How does a small protein grip a surface that is greasy and charged at once? This site on a PilZ domain-containing protein from Alphaproteobacteria mixes tryptophan, leucine and methionine on its strands with arginines and a nearby aspartate. A binder has to cover the oily side chains while leaving the polar groups with water or a suitable partner.

The target: MRPCVNFGSNLAYSEIRREGREDVYYRARAFGPDAKQLNFIIVNISPHGLMARCDDAFETGARIRVVLPHAGTVVADVRWALGGRIGCQFERAIDLASYYELISTMVKAK

The starting design, a 65-residue minibinder: QKFIIKLLESIDFESEEIKKEFLKWANEQGLNMGSEEDTFTKKEIKEFFEKNPKLLEDFLKSLQQ

Modelled complex:
Amino acid sequence: MRPCVNFGSNLAYSEIRREGREDVYYRARAFGPDAKQLNFIIVNISPHGLMARCDDAFETGARIRVVLPHAGTVVADVRWALGGRIGCQFERAIDLASYYELISTMVKAK
Amino acid sequence: QKFIIKLLESIDFESEEIKKEFLKWANEQGLNMGSEEDTFTKKEIKEFFEKNPKLLEDFLKSLQQ
Repeated sequence: MRPCVNFGSNLAYSEIRREGREDVYYRARAFGPDAKQLNFIIVNISPHGLMARCDDAFETGARIRVVLPHAGTVVADVRWALGGRIGCQFERAIDLASYYELISTMVKAK
Repeated sequence: QKFIIKLLESIDFESEEIKKEFLKWANEQGLNMGSEEDTFTKKEIKEFFEKNPKLLEDFLKSLQQ
């Protein structure tokens, strides 16, 4: 049996692309539009966005900054706020290599 | 809008099947509404569509498939 001789495999990115949604429980540093620090517990995440427990009120379209492991500070647009939870979409999807490391950290921290 | 509210009254959001379809559809839209264990109440789903009335038609189409 011979090893793979080519650079990089796209198979890992295909596996991450399968929705990629993970349930987590991760307290993250996050800052509102006026740089106010938020109570922000990420409970679900994907390469494209997150759901968090957050009691602050935001209108749809508000932009917040969230500090994520391995991906750094990301900008997230609030898409909904219901029942003490908010759903956000990242302005730019997290690159897949960083997302894999992020998930390894968040799932282990549970 | 009154028309959206009237339309919402015709849907049985107490149904667990409808709640599961809402969650699946919402996550396909990229709204990140969590897993099957993170259900939303009838009141919360209605509030969402009152705030986002253009999305209601898309959701109803998804129920027919």

All structures and outcomes here are computed predictions, not laboratory measurements. A script picks the edits, and each variant is built from and compared with the template, the best design so far.

## Variant 1: K20R/N32H/S35N

In the binder's loop, Asn32 touches target Gly49 and hydrogen-bonds to the Cys88 backbone, while Ser35 bonds to target Asp23. What happens when both grow and Lys20, without a steady contact in helix 2, becomes arginine?

Result: The variant ranks higher and becomes the template. His32 lies against target His48, Gly49, Cys88 and Gln89, and Asn35 adds packing to the Asp23 bond. Broader coverage probably helps, though no edit can be credited alone.

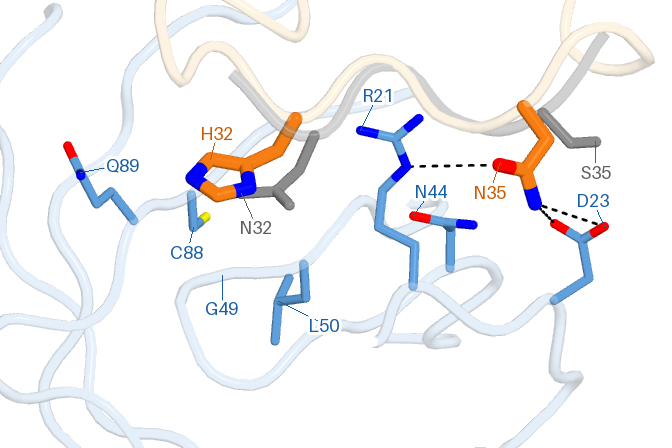
N32H/S35N, with old side chains in gray, new ones in orange, and target residues including Asp23, Gly49 and Gln89 in blue. Dashes in these pictures mark polar contacts in a single prediction; the text counts only contacts that most of the models share.

## Variant 2: N27I/E44R

Asn27 in helix 2 rests on target Arg21, and Glu44 in helix 3 forms a salt bridge with target Arg85. How do isoleucine and arginine fare there?

Result: This pair ranks far lower, with no reliable binding pose. Arg44 may repel target Arg85, and isoleucine offers Arg21 no polar partner.

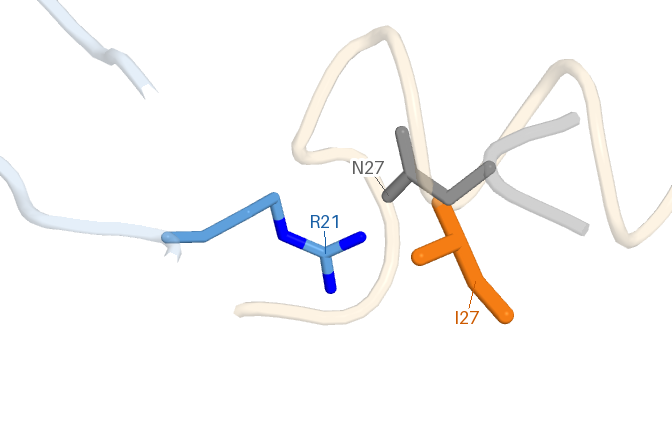
N27I beside target Arg21, overlaid on the template's pose.

## Variant 3: L31Q/F40Y/F48I

Loop residues Leu31 and Phe40 join Phe48 of helix 3 around target Trp80. What if the first two become more polar and the third loses its ring?

Result: The design ranks far lower and cannot be placed with confidence. Together, the edits probably spoil the oily cover over the tryptophan.

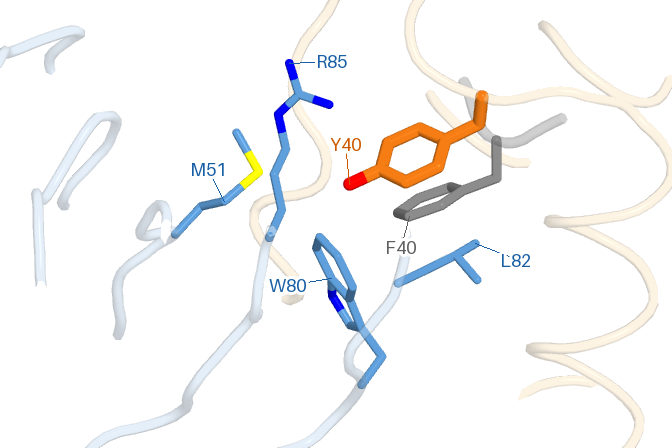
F40Y with target Met51, Trp80, Leu82 and Arg85.

## Variant 4: F40N/F48W

Both binder phenylalanines touch target Trp80 and Leu82, and Phe40 also reaches target Arg85. What comes of shrinking one and enlarging the other?

Result: It ranks far lower, and its position is uncertain. Asparagine gives up hydrophobic surface, while tryptophan may be too bulky for the space.

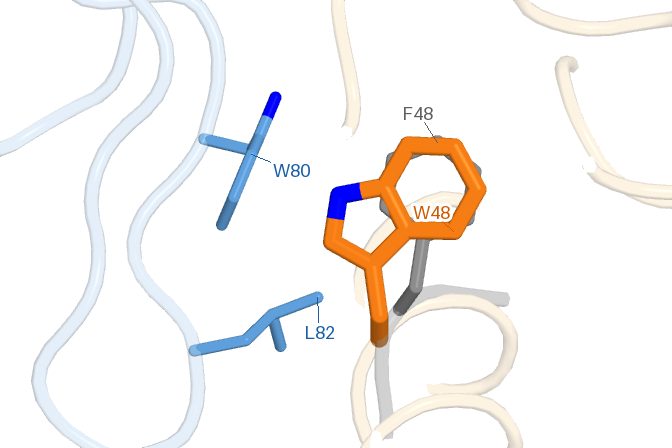
F48W near target Trp80 and Leu82, overlaid on the template's pose.

## Variant 5: L31F

The loop's Leu31 lies against target Arg79 and Trp80, with a backbone hydrogen bond to the latter. How does an aromatic ring compare?

Result: Phenylalanine ranks higher and is carried forward. It keeps the same partners, and its flat face plausibly fits arginine and tryptophan better than a branched chain does. Elsewhere, binder Lys51 gains a hydrogen bond to the backbone of target Ala81, and Phe40 leaves target Leu82. As the only edit, L31F earns the credit.

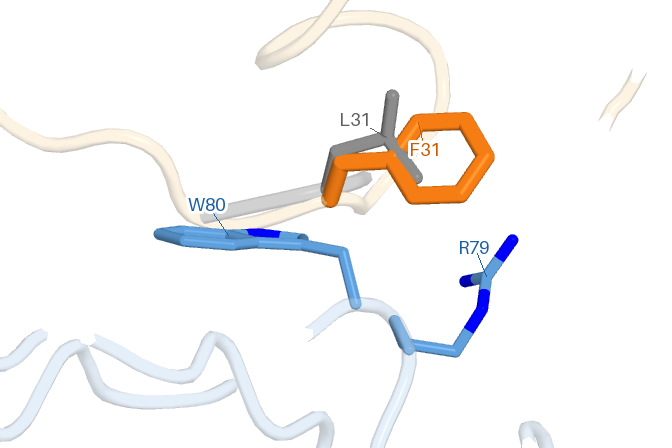
L31F with target Arg79 and Trp80.

## Variant 6: D38N/F40V

Loop residue Asp38 touches target Met51 but sits near the like charge of Asp23. What if it is neutralized while Phe40, resting on target Trp80 and Arg85, becomes valine?

Result: The combination ranks far lower, without a dependable pose. Losing the ring may outweigh any relief from charge repulsion.

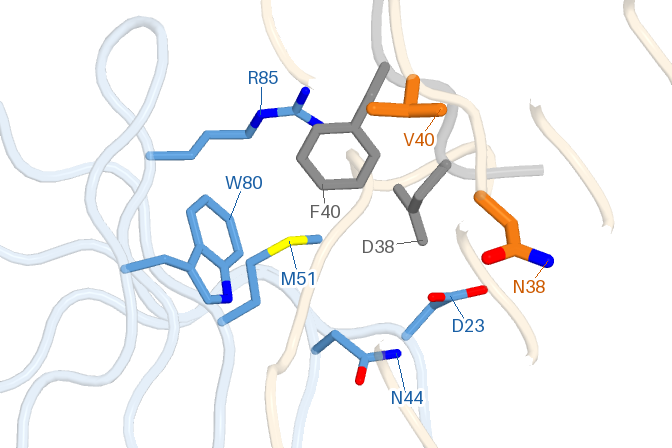
D38N/F40V near target Asp23, Met51, Trp80 and Arg85, overlaid on the template's pose.

## Variant 7: T41S/L56I

Neither Thr41 in the loop nor Leu56 in helix 4 consistently touches the target. Do conservative swaps here matter?

Result: The variant ranks about the same, so the template stays. The new residues also make no steady contact, which fits mild changes outside the interface.

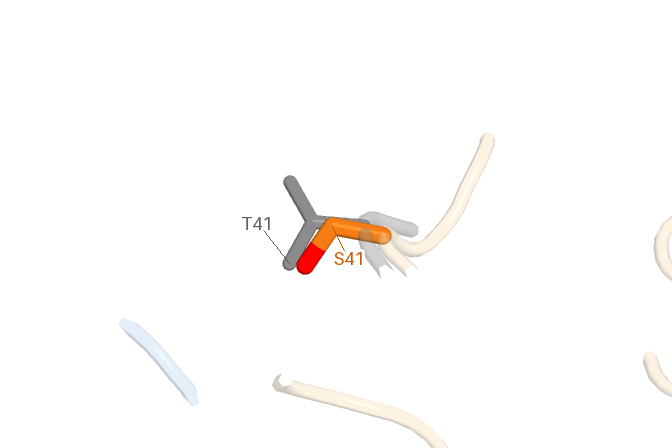
T41S, with no target residue close enough to draw.

## Variant 8: E16Y/H32F/L60I

Binder His32 covers target His48, Gly49, Cys88 and Gln89, and in this template hydrogen-bonds to Gln89. What does phenylalanine do here, alongside edits to noncontacting Glu16 in helix 2 and Leu60 in helix 4?

Result: This design ranks far lower. Phe32 touches the same residues but cannot make the side-chain hydrogen bond. Binder Thr39 and Phe40 gain packing, while Asn27 leaves target Arg21 and Asn35 loses its bond to target Asp23. Histidine's polar nitrogens may matter, although the other edits could contribute.

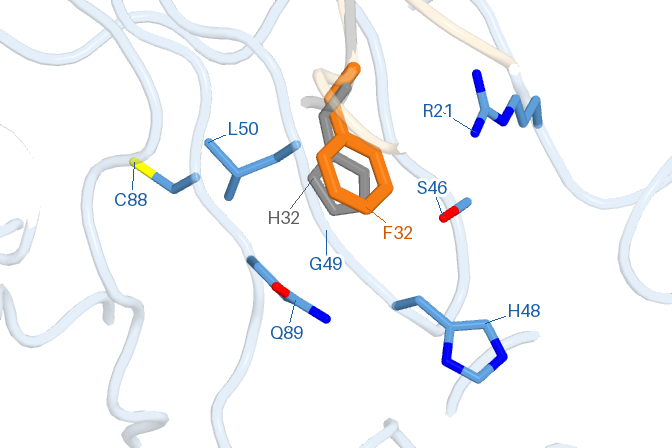
H32F among target residues including His48, Gly49, Cys88 and Gln89.

## Variant 9: G30N/T39F/F48T

The loop's Gly30 and Thr39 make backbone hydrogen bonds to target Arg79 and Arg85, respectively. What if both grow while Phe48, on target Trp80 and Leu82, shrinks?

Result: It ranks far lower, and no convincing pose emerges. Threonine probably leaves the hydrophobic patch poorly covered, and replacing glycine may strain the loop.

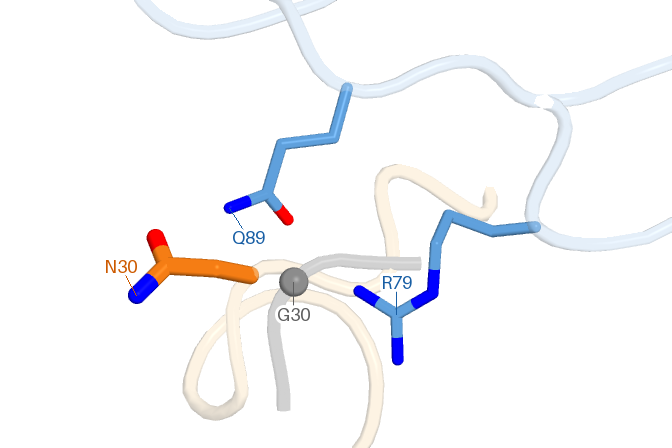
G30N near target Arg79 and Gln89, overlaid on the template's pose.

## Variant 10: N27F/M33I/F48W

Binder Asn27 meets target Arg21, while the loop's Met33 and helix 3's Phe48 share target Trp80. How do two larger side chains and a branched one fit?

Result: The trio ranks far lower, leaving the binding geometry unclear. Isoleucine lacks methionine's flexible reach, and Trp48 may again crowd the site.

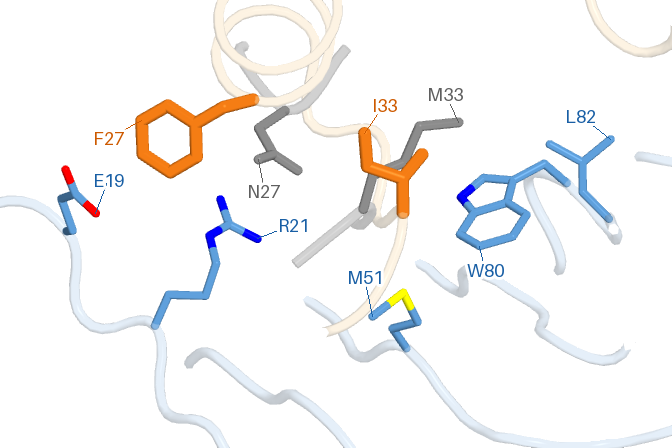
N27F/M33I near target Arg21, Met51 and Trp80, overlaid on the template's pose.

## Variant 11: F31V/N35K/D38Y

In the loop, Phe31 covers target Arg79 and Trp80, Asn35 bonds to target Asp23, and Asp38 sits near that same aspartate. What follows from a smaller residue at 31 and a more positive loop?

Result: The variant ranks far lower and has no trustworthy pose. Lysine could attract Asp23, but any such benefit may be swamped by the lost ring at 31 or the added bulk at 38.

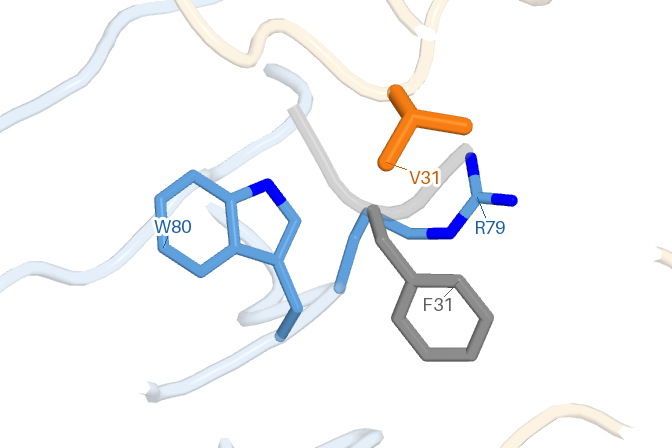
F31V with target Arg79 and Trp80.

## Variant 12: I5E/E16Y/T39L

Binder Thr39 has a backbone hydrogen bond to target Arg85, whereas Ile5 in helix 1 and Glu16 in helix 2 lack steady contacts. What does changing all three do?

Result: The design ranks lower. Leu39 leans on target Met51 and Arg85, but the backbone bond disappears, as does the bond from Asn35 to target Asp23. The new packing may not repay those losses, and Glu5 could unsettle the binder's fold.

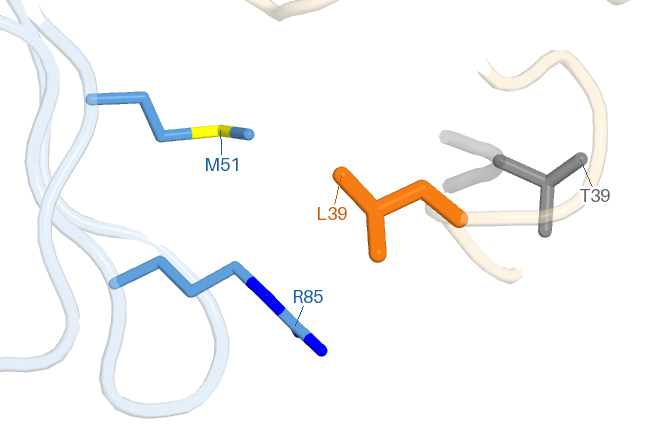
T39L with target Met51 and Arg85.

## Variant 13: D38I/F40I/E44Y

Binder Asp38 touches target Met51, Phe40 lies on target Trp80 and Arg85, and Glu44 pairs with that arginine. What if both acids and the phenylalanine are replaced?

Result: This set ranks far lower, with its placement unresolved. Losing both the Phe40 ring and the salt bridge is a plausible cause.

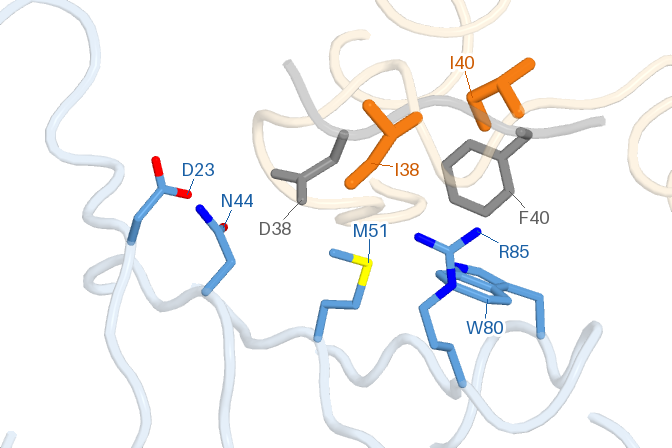
D38I/F40I near target Asp23, Met51, Trp80 and Arg85, overlaid on the template's pose.

## Variant 14: G30W/F31D

Binder Gly30 and Phe31 make backbone bonds to target Arg79 and Trp80, and the ring touches both. Can the aromatic group move one position earlier, with aspartate taking its place?

Result: The variant ranks far lower and finds no clear pose. Burying a charge against Trp80 is likely costly, and position 30 may have no room for tryptophan.

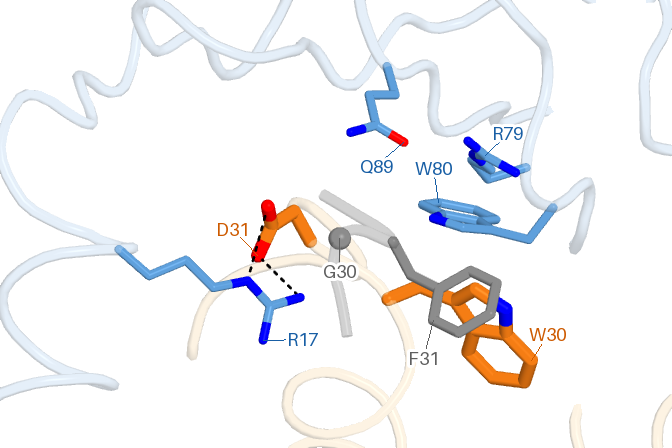
G30W/F31D with target Arg17, Arg79, Trp80 and Gln89.

## Variant 15: E36D/K46Q/E50I

Glu36 in the loop and Lys46 and Glu50 in helix 3 have no lasting target contacts. What is the effect of shortening the first and removing the other two charges?

Result: It ranks higher and becomes the template. None of the new residues steadily touches the target, so contacts do not explain the gain.

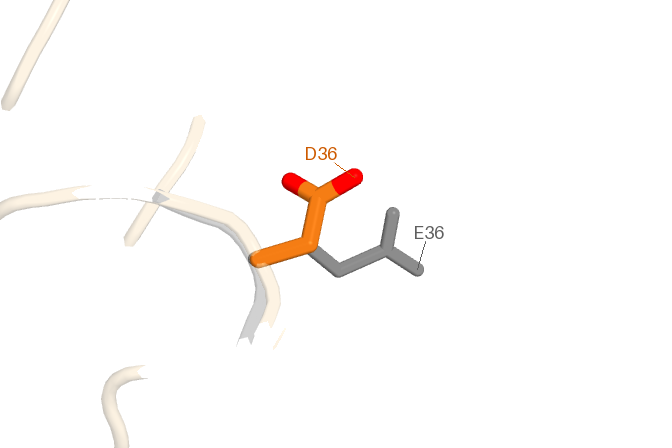
E36D, with no target residue within drawing range.

## Variant 16: N27Y/F40K/F48M

Binder Asn27 rests on target Arg21, while Phe40 and Phe48 cover target Trp80 and reach Arg85 and Leu82, respectively. How do tyrosine, lysine and methionine compare?

Result: They rank far lower, giving no reliable complex. Lys40 would bring positive charge near Arg85, and two flexible chains probably replace the rings poorly.

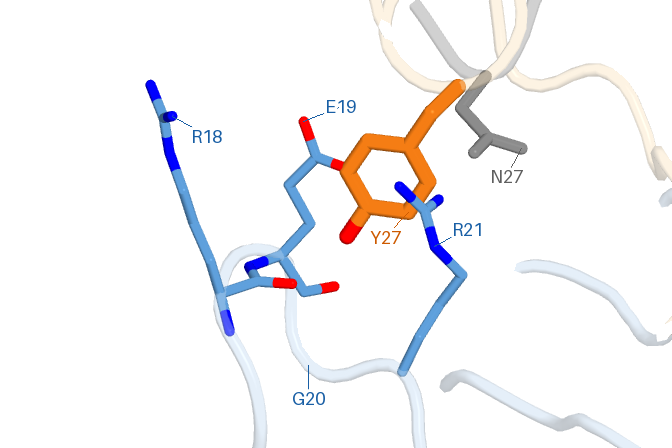
N27Y near target Arg18, Glu19, Gly20 and Arg21, overlaid on the template's pose.

## Variant 17: L23V/E37P

Neither Leu23 in helix 2 nor Glu37 in the loop holds a target contact in this template. What do a smaller side chain and a proline change?

Result: The pair ranks higher, and both edits are kept. Neither new residue makes steady contact, but the interface shifts: binder Thr39 settles on target Arg85, Phe40 trades Arg85 for target Leu82, and Glu44 loses its salt bridge. Proline may stiffen the loop in a useful shape, though its effect is not isolated.

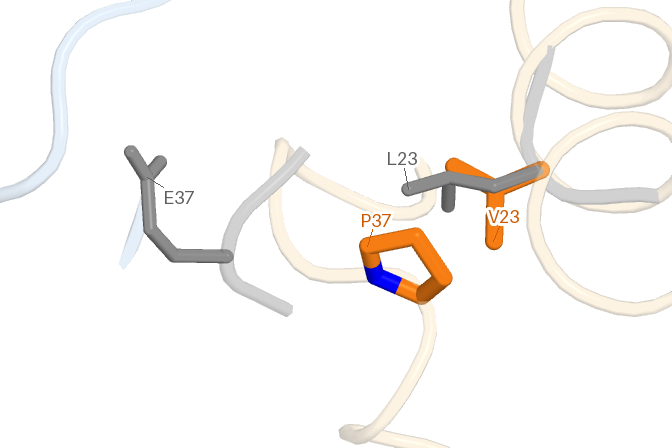
L23V/E37P, with the old binder overlaid on the new pose and no target residue near enough to draw.

## Variant 18: E16Y/Q29N

In helix 2, Glu16 has no steady target partner and Gln29 only grazes target Arg79. How do tyrosine and asparagine fare?

Result: This variant ranks higher and is carried forward. Tyr16 makes no steady contact and Asn29 still just brushes Arg79, so the contacts offer no explanation. E16Y also appears in two lower-ranking variants, which suggests that its companions matter.

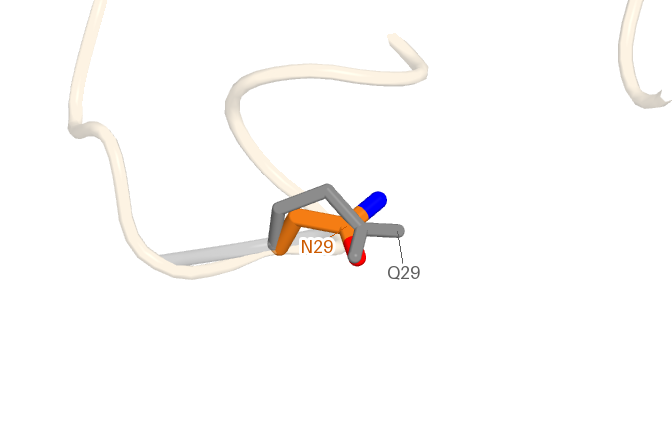
Q29N, with the old binder overlaid on the new pose and no target residue close enough to show.

## What the target wants

Variant 18 is the best design overall, ranking far higher than the start with a confidently predicted interface. It carries E16Y/K20R/L23V/Q29N/L31F/N32H/S35N/E36D/E37P/K46Q/E50I.

The final design: QKFIIKLLESIDFESYEIKREFVKWANENGFHMGNDPDTFTKKEIQEFFIKNPKLLEDFLKSLQQ

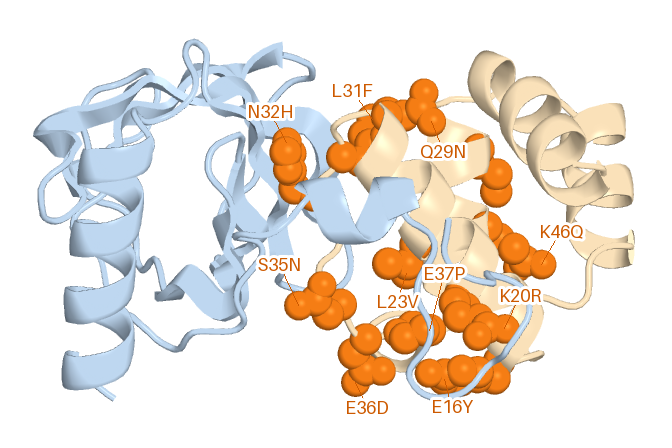
The final complex, with the target in pale blue, the binder in pale orange and side chains that differ from the start as orange spheres.

The predictions favor a hydrophobic cluster around target Trp80, built from binder Phe31, Met33, Phe40 and Phe48, with Phe48 also covering target Leu82. The clearest evidence is at position 31, where phenylalanine outranks leucine in a direct comparison. Backbone hydrogen bonds from Gly30 and Phe31 tie the loop to the target's strand.

Around that cluster, the predictions favor polar side chains that both pack and hydrogen-bond: histidine at 32 for target Gln89 and asparagine at 35 for target Asp23. In the final model, binder Lys24 also pairs with target Glu15, Asn27 rests on target Arg21, Thr39 on target Arg85 and Glu47 on target Leu82, while Lys51 bonds to the backbone of target Ala81. The Glu44 salt bridge appears dispensable.

The predictions disfavor small or polar residues at 31, a purely hydrophobic ring at 32, bulky hydrophobic residues at 27, and every replacement tried for Gly30, Met33, Asp38, Phe40 or Phe48. These warnings all come from combined edits, so individual blame is uncertain. The favored approach is to preserve the aromatic cluster and the loop's hydrogen bonds while exploring the positions around them.